# Mutating a nanobody against a GINS subunit domain-containing protein

The target, a GINS subunit domain-containing protein: MTEKIKRFLLQILDDEKRVFEILEGGFRAVTPEAIEMWVKERVSLLPPSLKKLYFENEELAPLTKRVLMRYQGLIEYYLANPENTLRRLCEANPENAKLVLKEPYKGYILNELKSAYEYIKRFLGSES

The starting nanobody, numbered sequentially along its chain: EVQLVESGGGVVQPGGSLRLSCAASGFTFSLSILYWYRQAAGIERELIASIFIDGIRLYVDSVKGRFTISRDNSENTMYLQMNSLRAEDTGLYYCATMRLKDGEPEIVWGQGTLVTVSS

The predicted pose of the binder on its target:
Amino acid sequence: MTEKIKRFLLQILDDEKRVFEILEGGFRAVTPEAIEMWVKERVSLLPPSLKKLYFENEELAPLTKRVLMRYQGLIEYYLANPENTLRRLCEANPENAKLVLKEPYKGYILNELKSAYEYIKRFLGSES
Amino acid sequence: EVQLVESGGGVVQPGGSLRLSCAASGFTFSLSILYWYRQAAGIERELIASIFIDGIRLYVDSVKGRFTISRDNSENTMYLQMNSLRAEDTGLYYCATMRLKDGEPEIVWGQGTLVTVSS
């Protein structure tokens, strides 16, 4: 269990070229439902799950915190240039751009990113 | 209030080097990504380098290998070491960070420091 989770966390941190994969991996936003599922899984639920892991597993806590720091940075990078962010999310499938660059999905994605950013930043601020 | 102050700009010959500094205050520096942007006359500011809170550094292709971004969290200061400068590197260089203001992303800019690469 711990070793499997450790490999997962290390895979997220493995390579500069993969820094964006935590958010961009598996994005297939060809339908509104797929957009909502991706946001829920990759943006909304992952930060609380990592915070829970941080407190529940002392052996993994330093690595988990490092992953949260990387993830907070990724979200901030995306929020600093929201049009570029949406374009990057659509590079695997150009049809995604027709949905994610327009309301309501553009606003939904950006609002969930803002919420995740605030969540992680408050947690990391309270730990320092 | 968030404040960013750039310094270190100047006039240099092609092939030369400059080191820019960005002194920051008014936010939790160690928990924020920091950015360098540059703006040539008549065009929009372009992002050229970023440094994450965990130390990952990202560059655009035109500066990769020539520029190095770094940060010193104990001094609330970010740096840009610029080597092998070219005429195309001429412009205003801004440090920046992002904040949420009333729930909306806002990039906070310094005033800029001028870099002129000319023979």
């Amino acid at each position: 269990m711990t070793e499997k989770i450790k490999r997962f966390l290390l895979q997220i941190l493995d390579d500069e070229k993969r820094v964006f994969e935590i958010l961009e991996g598996g994005f297939r936003a060809v339908t509104p439902e797929a957009i909502e599922m991706w946001v829920k899984e990759r943006v909304s639920l992952l930060p609380p799950s990592l915070k829970k892991l941080y407190f529940e597993n002392e052996e993994l806590a330093p690595l988990t915190k490092r992953v949260l720091m990387r993830y907070q940075g990724l979200i901030e990078y995306y929020l600093a240039n929201p049009e570029n962010t949406l374009r990057r999310l659509c590079e695997a499938n150009p049809e995604n751009a027709k949905l994610v660059l327009k309301e309501p999905y553009k606003g939904y994605i950006l609002n969930e990113l803002k919420s995740a950013y605030e969540y992680i930043k408050r947690f990391l601020g309270s730990e320092s | 209030e968030v404040q960013l102050v750039e310094s270190g700009g100047g006039v240099v010959q092609p092939g030369g080097s400059l080191r820019l500094s960005c002194a920051a205050s008014g936010f939790t520096f160690s928990l924020s990504i920091l950015y360098w942007y540059r703006q040539a006359a008549g065009i929009e500011r372009e992002l050229i380098a970023s440094i994450f809170i965990d130390g990952i550094r990202l560059y655009v292709d035109s500066v990769k290998g020539r520029f190095t971004i770094s940060r010193d969290n104990s001094e609330n200061t970010m740096y840009l070491q610029m080597n092998s400068l070219r005429a195309e590197d001429t412009g205003l260089y801004y440090c920046a960070t992002m904040r949420l203001k009333d729930g909306e992303p806002e990039i906070v800019w310094g005033q800029g420091t001028l870099v002129t690469v000319s023979s």

All structures and binding outcomes here are computed predictions, not measurements.

1. After L100Y and G103E in CDR3, the binder is predicted to hold the target far more loosely than the starting design, its parent. In the parent, L100 rests against target K114, Y117 and E118, and the G103 backbone hydrogen-bonds to target K114. The variant has no reliable pose. The bulkier ring or the loss of a flexible glycine could be responsible, and neither mutation is kept.

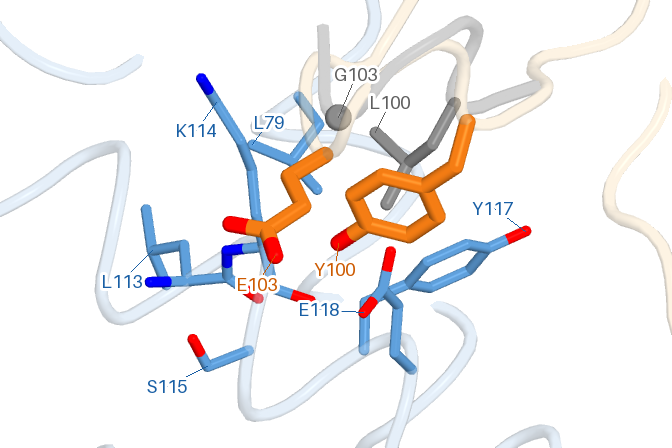
L100Y and G103E overlaid on the parent's pose near target K114, Y117 and E118, with old side chains gray, new ones orange and target residues blue. In every panel, a dashed line is a polar contact in that particular model; the text follows the consensus of the predictions, so the two can differ.

2. The prediction is that F52V greatly weakens binding. The parent's CDR2 phenylalanine lies across R70, G73, L74 and Y77 of a target helix. Glycine leaves room on a helix surface for a ring, and valine is probably too short to fill it. No dependable pose emerges, and F52 stays.

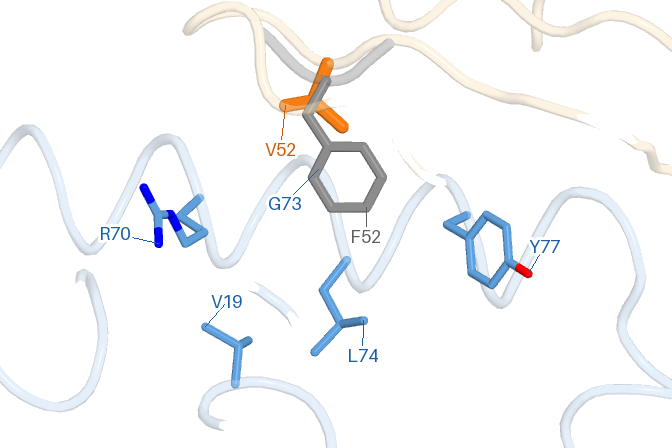
F52V beside target R70, G73, L74 and Y77.

3. The F52R variant's modelled grip is far looser than the parent's. Arginine has the reach that valine lacks, but brings a charge to a largely nonpolar patch beside target R70. With its placement uncertain, we can only infer that length does not replace the aromatic ring. The parent is unchanged.

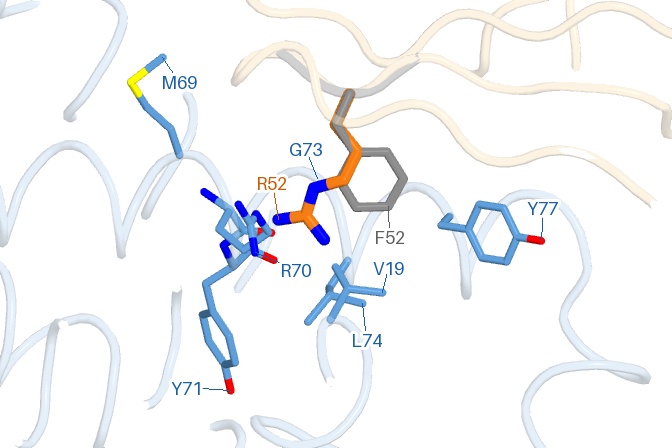
F52R overlaid on the parent's pose near target R70, G73, L74 and Y77.

4. Carrying S32H in CDR1 and I53A in CDR2, the binder is predicted to bind better than the parent. S32 grazes target E76 and K121, and histidine adds a light touch on Y117. Alanine only brushes target M69, where isoleucine packed. Binder D54 also leaves M69, and binder L31 loses its backbone hydrogen bond to target Q72. These contacts do not explain the gain, but the double mutant becomes the parent.

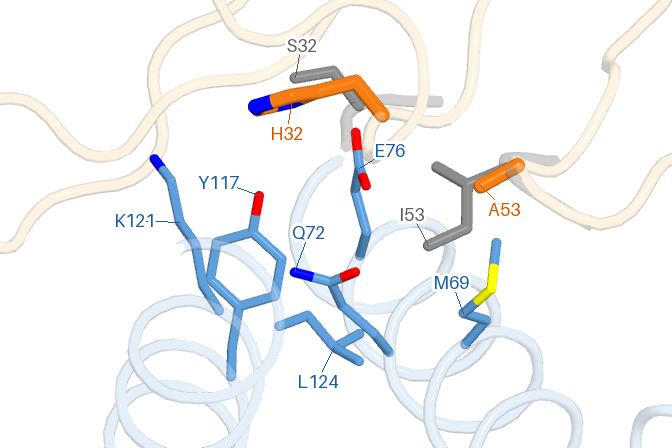
S32H and I53A near target M69, E76, Y117 and K121.

5. With I56R and L58K in place, the binder is expected to underperform the parent by a wide margin. In CDR2, I56 sits against target E16 and R70, and L58 against target F20 and Y77. Placing two positive charges here plausibly spoils nonpolar packing, although the variant yields no trustworthy pose. Both are dropped.

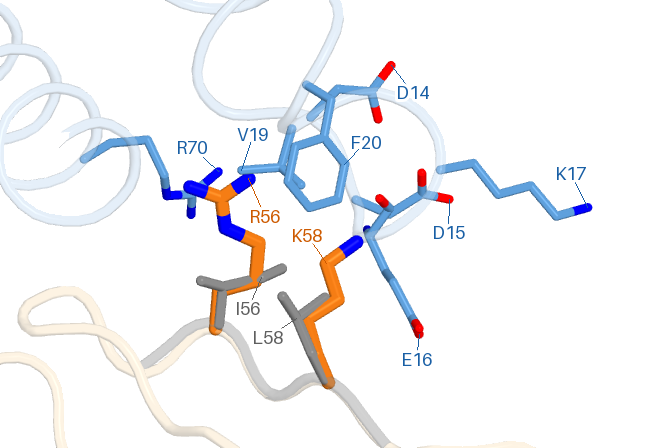
I56R and L58K overlaid on the parent's pose near target E16, F20 and R70.

6. After F52E and I56Y, the computed hold on the target is much looser, and the parent stays. Glutamate replaces the ring over target G73 and L74, while tyrosine adds bulk near target E16 and R70. The variant cannot be placed reliably. Steps 2 and 3 suggest that losing F52 would suffice, so I56Y cannot be judged.

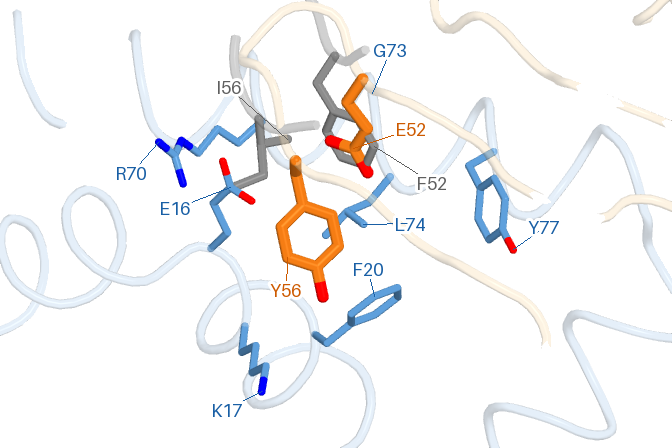
F52E and I56Y near target E16, R70, G73 and L74.

7. Together, I33L and Y59F are predicted to leave binding about unchanged. In CDR1, leucine keeps isoleucine's backbone hydrogen bond to target E76 and its packing against E76 and Y77, while binder Y35 gains a bond to the E76 backbone. Position 59 in CDR2 makes no lasting contact with either ring. Both conservative mutations appear tolerated, but neither is carried forward.

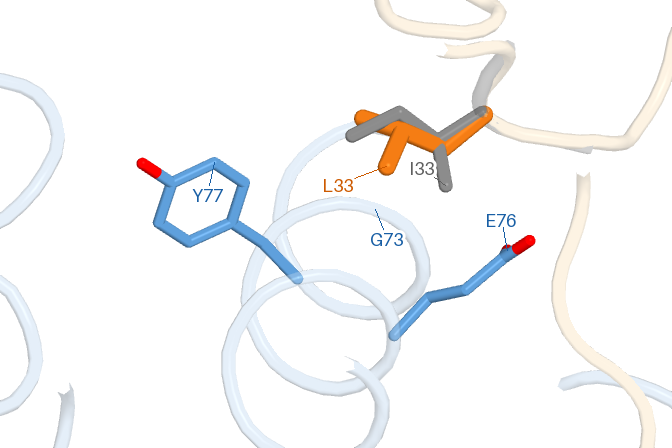
I33L beside target G73, E76 and Y77.

8. The L58F variant's predicted grip is far looser than before. Leucine fits against target F20 and Y77, two aromatic residues that might seem to welcome a third. Phenylalanine gives no settled pose, which suggests that shape matters here as well as hydrophobicity. L58 is retained.

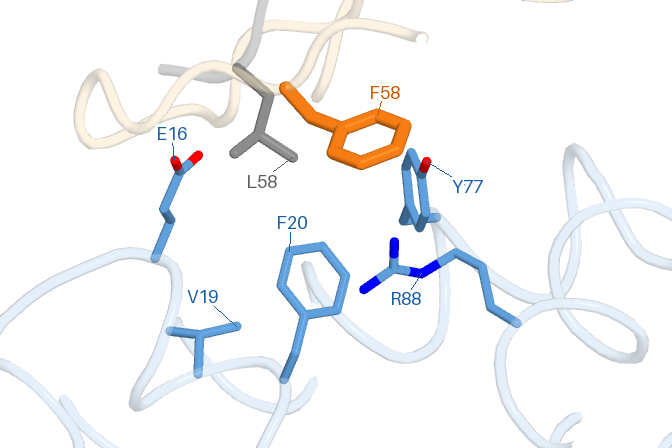
L58F near target V19, F20 and Y77.

9. Carrying H32L, the binder is computed to bind much worse than the parent. Histidine only skims target E76, Y117 and K121, and the variant has no credible pose, so contacts hardly account for so large a loss. A polar ring may suit these surroundings, or support the shape of CDR1, better than leucine. H32 stays.

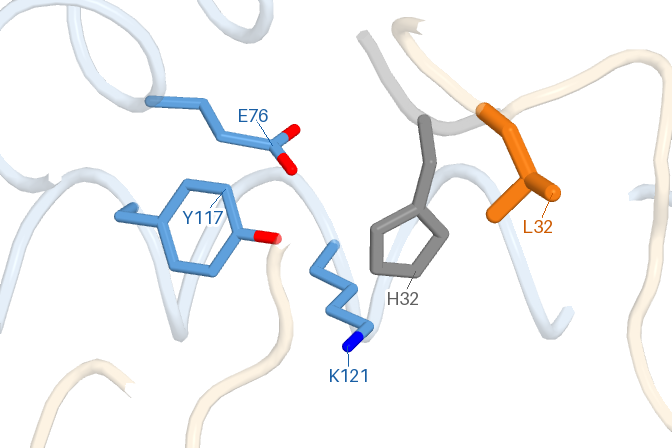
H32L near target E76, Y117 and K121.

10. With I33N in place, the binder is predicted to outperform the parent by far. Asparagine gives up isoleucine's contact with target Y77 and its backbone bond to E76, but still packs against E76 and now hydrogen-bonds to the G73 backbone. Binder Y35 gains packing and a hydrogen bond with target E76, and framework Y37 bonds to the backbone of target A80. This polar network seems to outweigh the loss of binder I56's contact with target E16 and of binder E104's salt bridge to target K114. The variant becomes the parent.

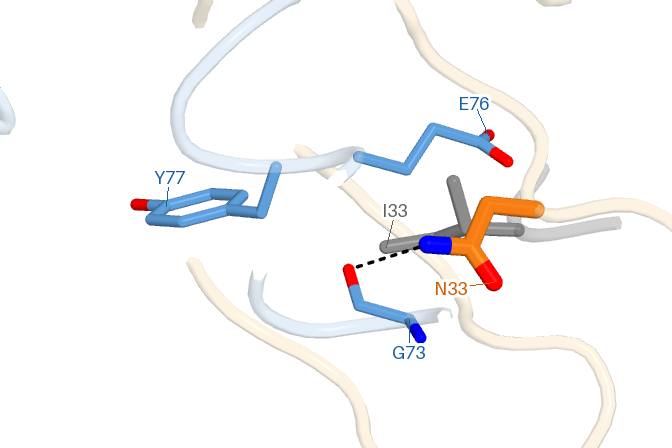
I33N beside target G73, E76 and Y77.

11. After S50F in CDR2 and G103K in CDR3, the binder is modelled to hold on more tightly. S50 meets only target Y77, whereas phenylalanine covers E76 as well. G103 by now just grazes target E118, and lysine adds a faint contact with R122. Elsewhere, binder F52 trades target Y77 for R70, I56 regains target E16, M98 trades packing on target A80 for a backbone bond to E76, and N33 loses its bond to target G73. The added ring is a plausible cause, but neither mutation is tested alone. Both pass into the parent.

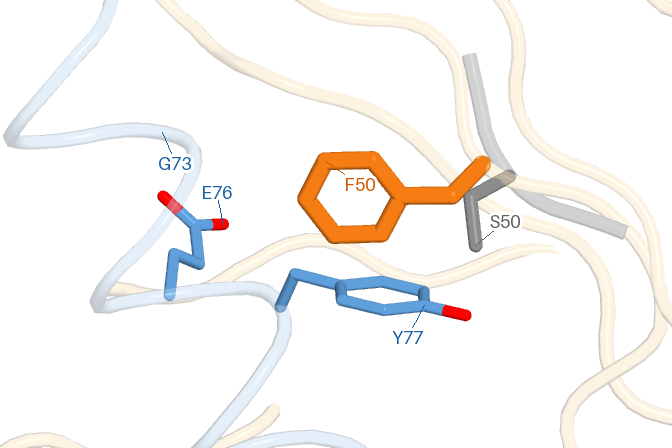
S50F beside target G73, E76 and Y77.

12. The expectation for F50Y is that binding stays about the same. The ring still lies against target E76 and Y77, tyrosine adds hydrogen bonds to the backbone of target G73 and Y77, and binder L47 gains contact with target A80. The new bonds may only repay the cost of taking a hydroxyl out of water. The parent keeps F50.

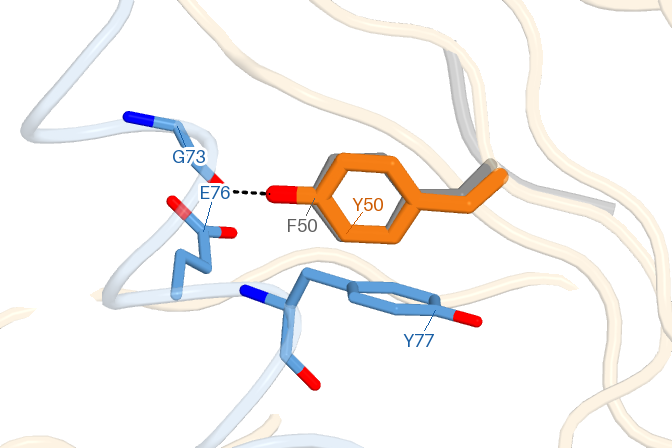
F50Y beside target G73, E76 and Y77.

13. With M98W and P105Y, the computed grip is far looser than before. In CDR3, M98 packs against target E76, L79 and Y117 and makes backbone hydrogen bonds to E76 and Y117, while P105 meets target L79, K114 and Y117. Two large rings may crowd this shared surface, and removing proline may loosen the loop. No reliable pose is found, and the pair is discarded.

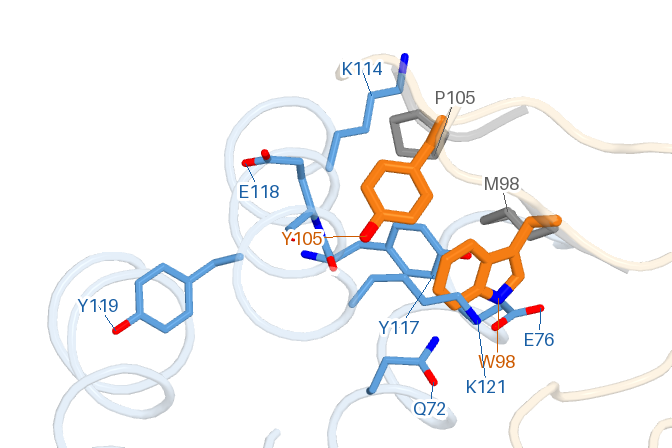
M98W and P105Y overlaid on the parent's pose near target E76, K114 and Y117.

14. Carrying M98W and K103W, the binder is predicted to bind far worse. W98 keeps methionine's packing partners and adds target A80, but loses the backbone bonds. W103, unlike the lightly touching lysine, bonds to target N111 and K114 and packs against K114 and S115. Despite some gains elsewhere, binder Y37, L47 and F50 lose their respective contacts with target A80, N81 and E76. The added bulk may unseat the binder from that helix, and the parent stays.

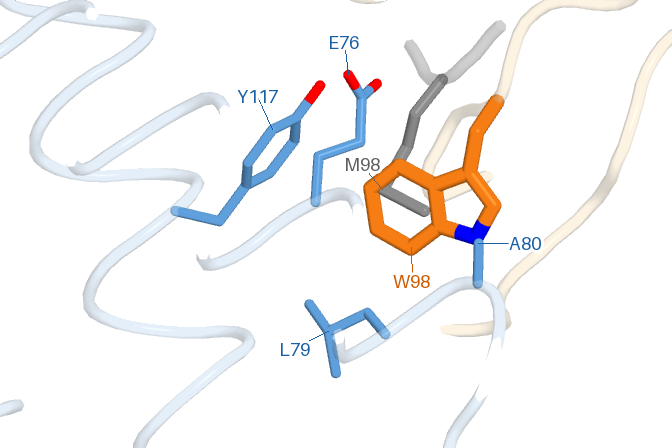
M98W near target E76, L79, A80 and Y117.

15. With N33H and Y35H in CDR1, the binder roughly matches the parent in predicted binding. In this parent, N33 hydrogen-bonds to target Q72 and E76. H33 bonds to Q72 and the backbone of target M69 and G73, and packs more widely. H35 keeps tyrosine's bond to target E76 but no longer reaches A80. Gains and losses may cancel, and neither mutation is kept.

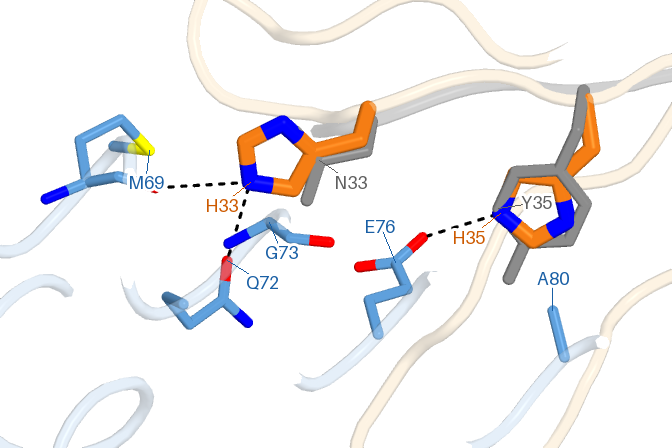
N33H and Y35H near target M69, Q72, G73, E76 and A80.

16. After H32W and N33Y, the binder is expected to hold on far more loosely. H32 now leans on target S126, whereas tryptophan meets K121. Y33 lies along target Q72, G73 and E76 and bonds to the M69 backbone, but forfeits asparagine's bonds to Q72 and E76. Either larger ring could be at fault, and both are rejected.

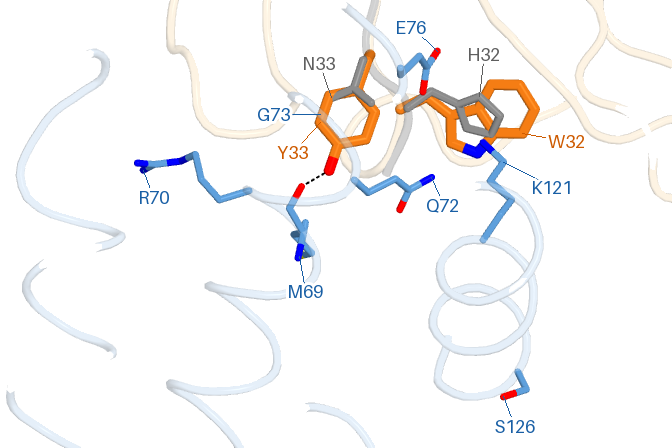
H32W and N33Y near target M69, Q72, E76, K121 and S126.

17. The prediction for H32T with M98V is much weaker binding. Both new side chains are short and β-branched. Threonine may lose histidine's contact with target S126, and valine may not span target E76, L79 and Y117 as methionine does. Without a dependable pose or single mutants, the cause stays open. The parent is retained.

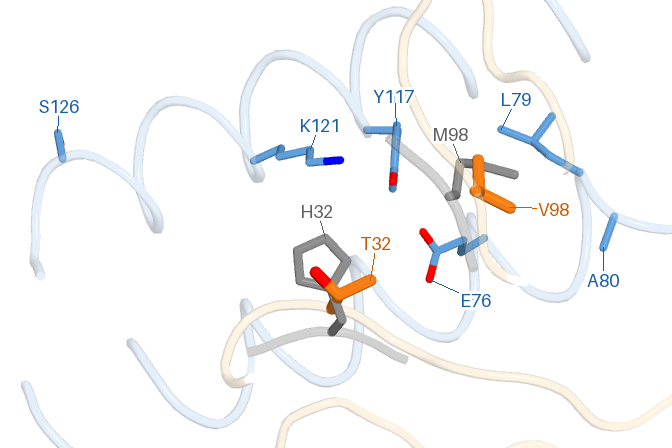
H32T and M98V near target E76, L79, Y117 and S126.

The best design of the series comes from step 11. It carries S32H, I33N, S50F, I53A and G103K, has a confidently modelled interface, and is predicted to bind far better than the start.

Its sequence: EVQLVESGGGVVQPGGSLRLSCAASGFTFSLHNLYWYRQAAGIERELIAFIFADGIRLYVDSVKGRFTISRDNSENTMYLQMNSLRAEDTGLYYCATMRLKDKEPEIVWGQGTLVTVSS

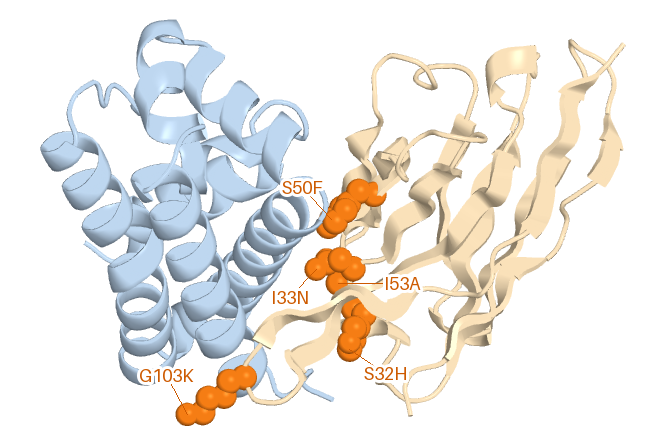
The final complex, with the target pale blue, the binder pale orange and the side chains that differ from the start as orange spheres.

Against this target, the predictions favor nonpolar packing beside a small polar network, both centered on the target helix from M69 to A80. In CDR2 they favor phenylalanine at 52 over target G73 and L74, and leucine at 58 against target F20 and Y77. Phenylalanine and tyrosine serve about equally at 50, while binder I56 packs against target R70 and binder D54 forms a salt bridge with it.

In CDR1 they favor a modestly sized hydrogen-bonding residue at 33, with asparagine the best supported, working alongside binder Y35 at target E76 and framework Y37 at target A80. Histidine is the preferred residue among those tried at 32. In CDR3, binder M98, L100 and P105 supply nonpolar packing around target Y117.

The predictions disfavor small or charged residues at 52, phenylalanine at 58 and leucine at 32. On the evidence of paired mutations only, they also disfavor positive charges at 56 and 58 and large aromatic rings in CDR3. Extra contacts alone do not guarantee better predicted binding, especially when they displace existing hydrogen bonds.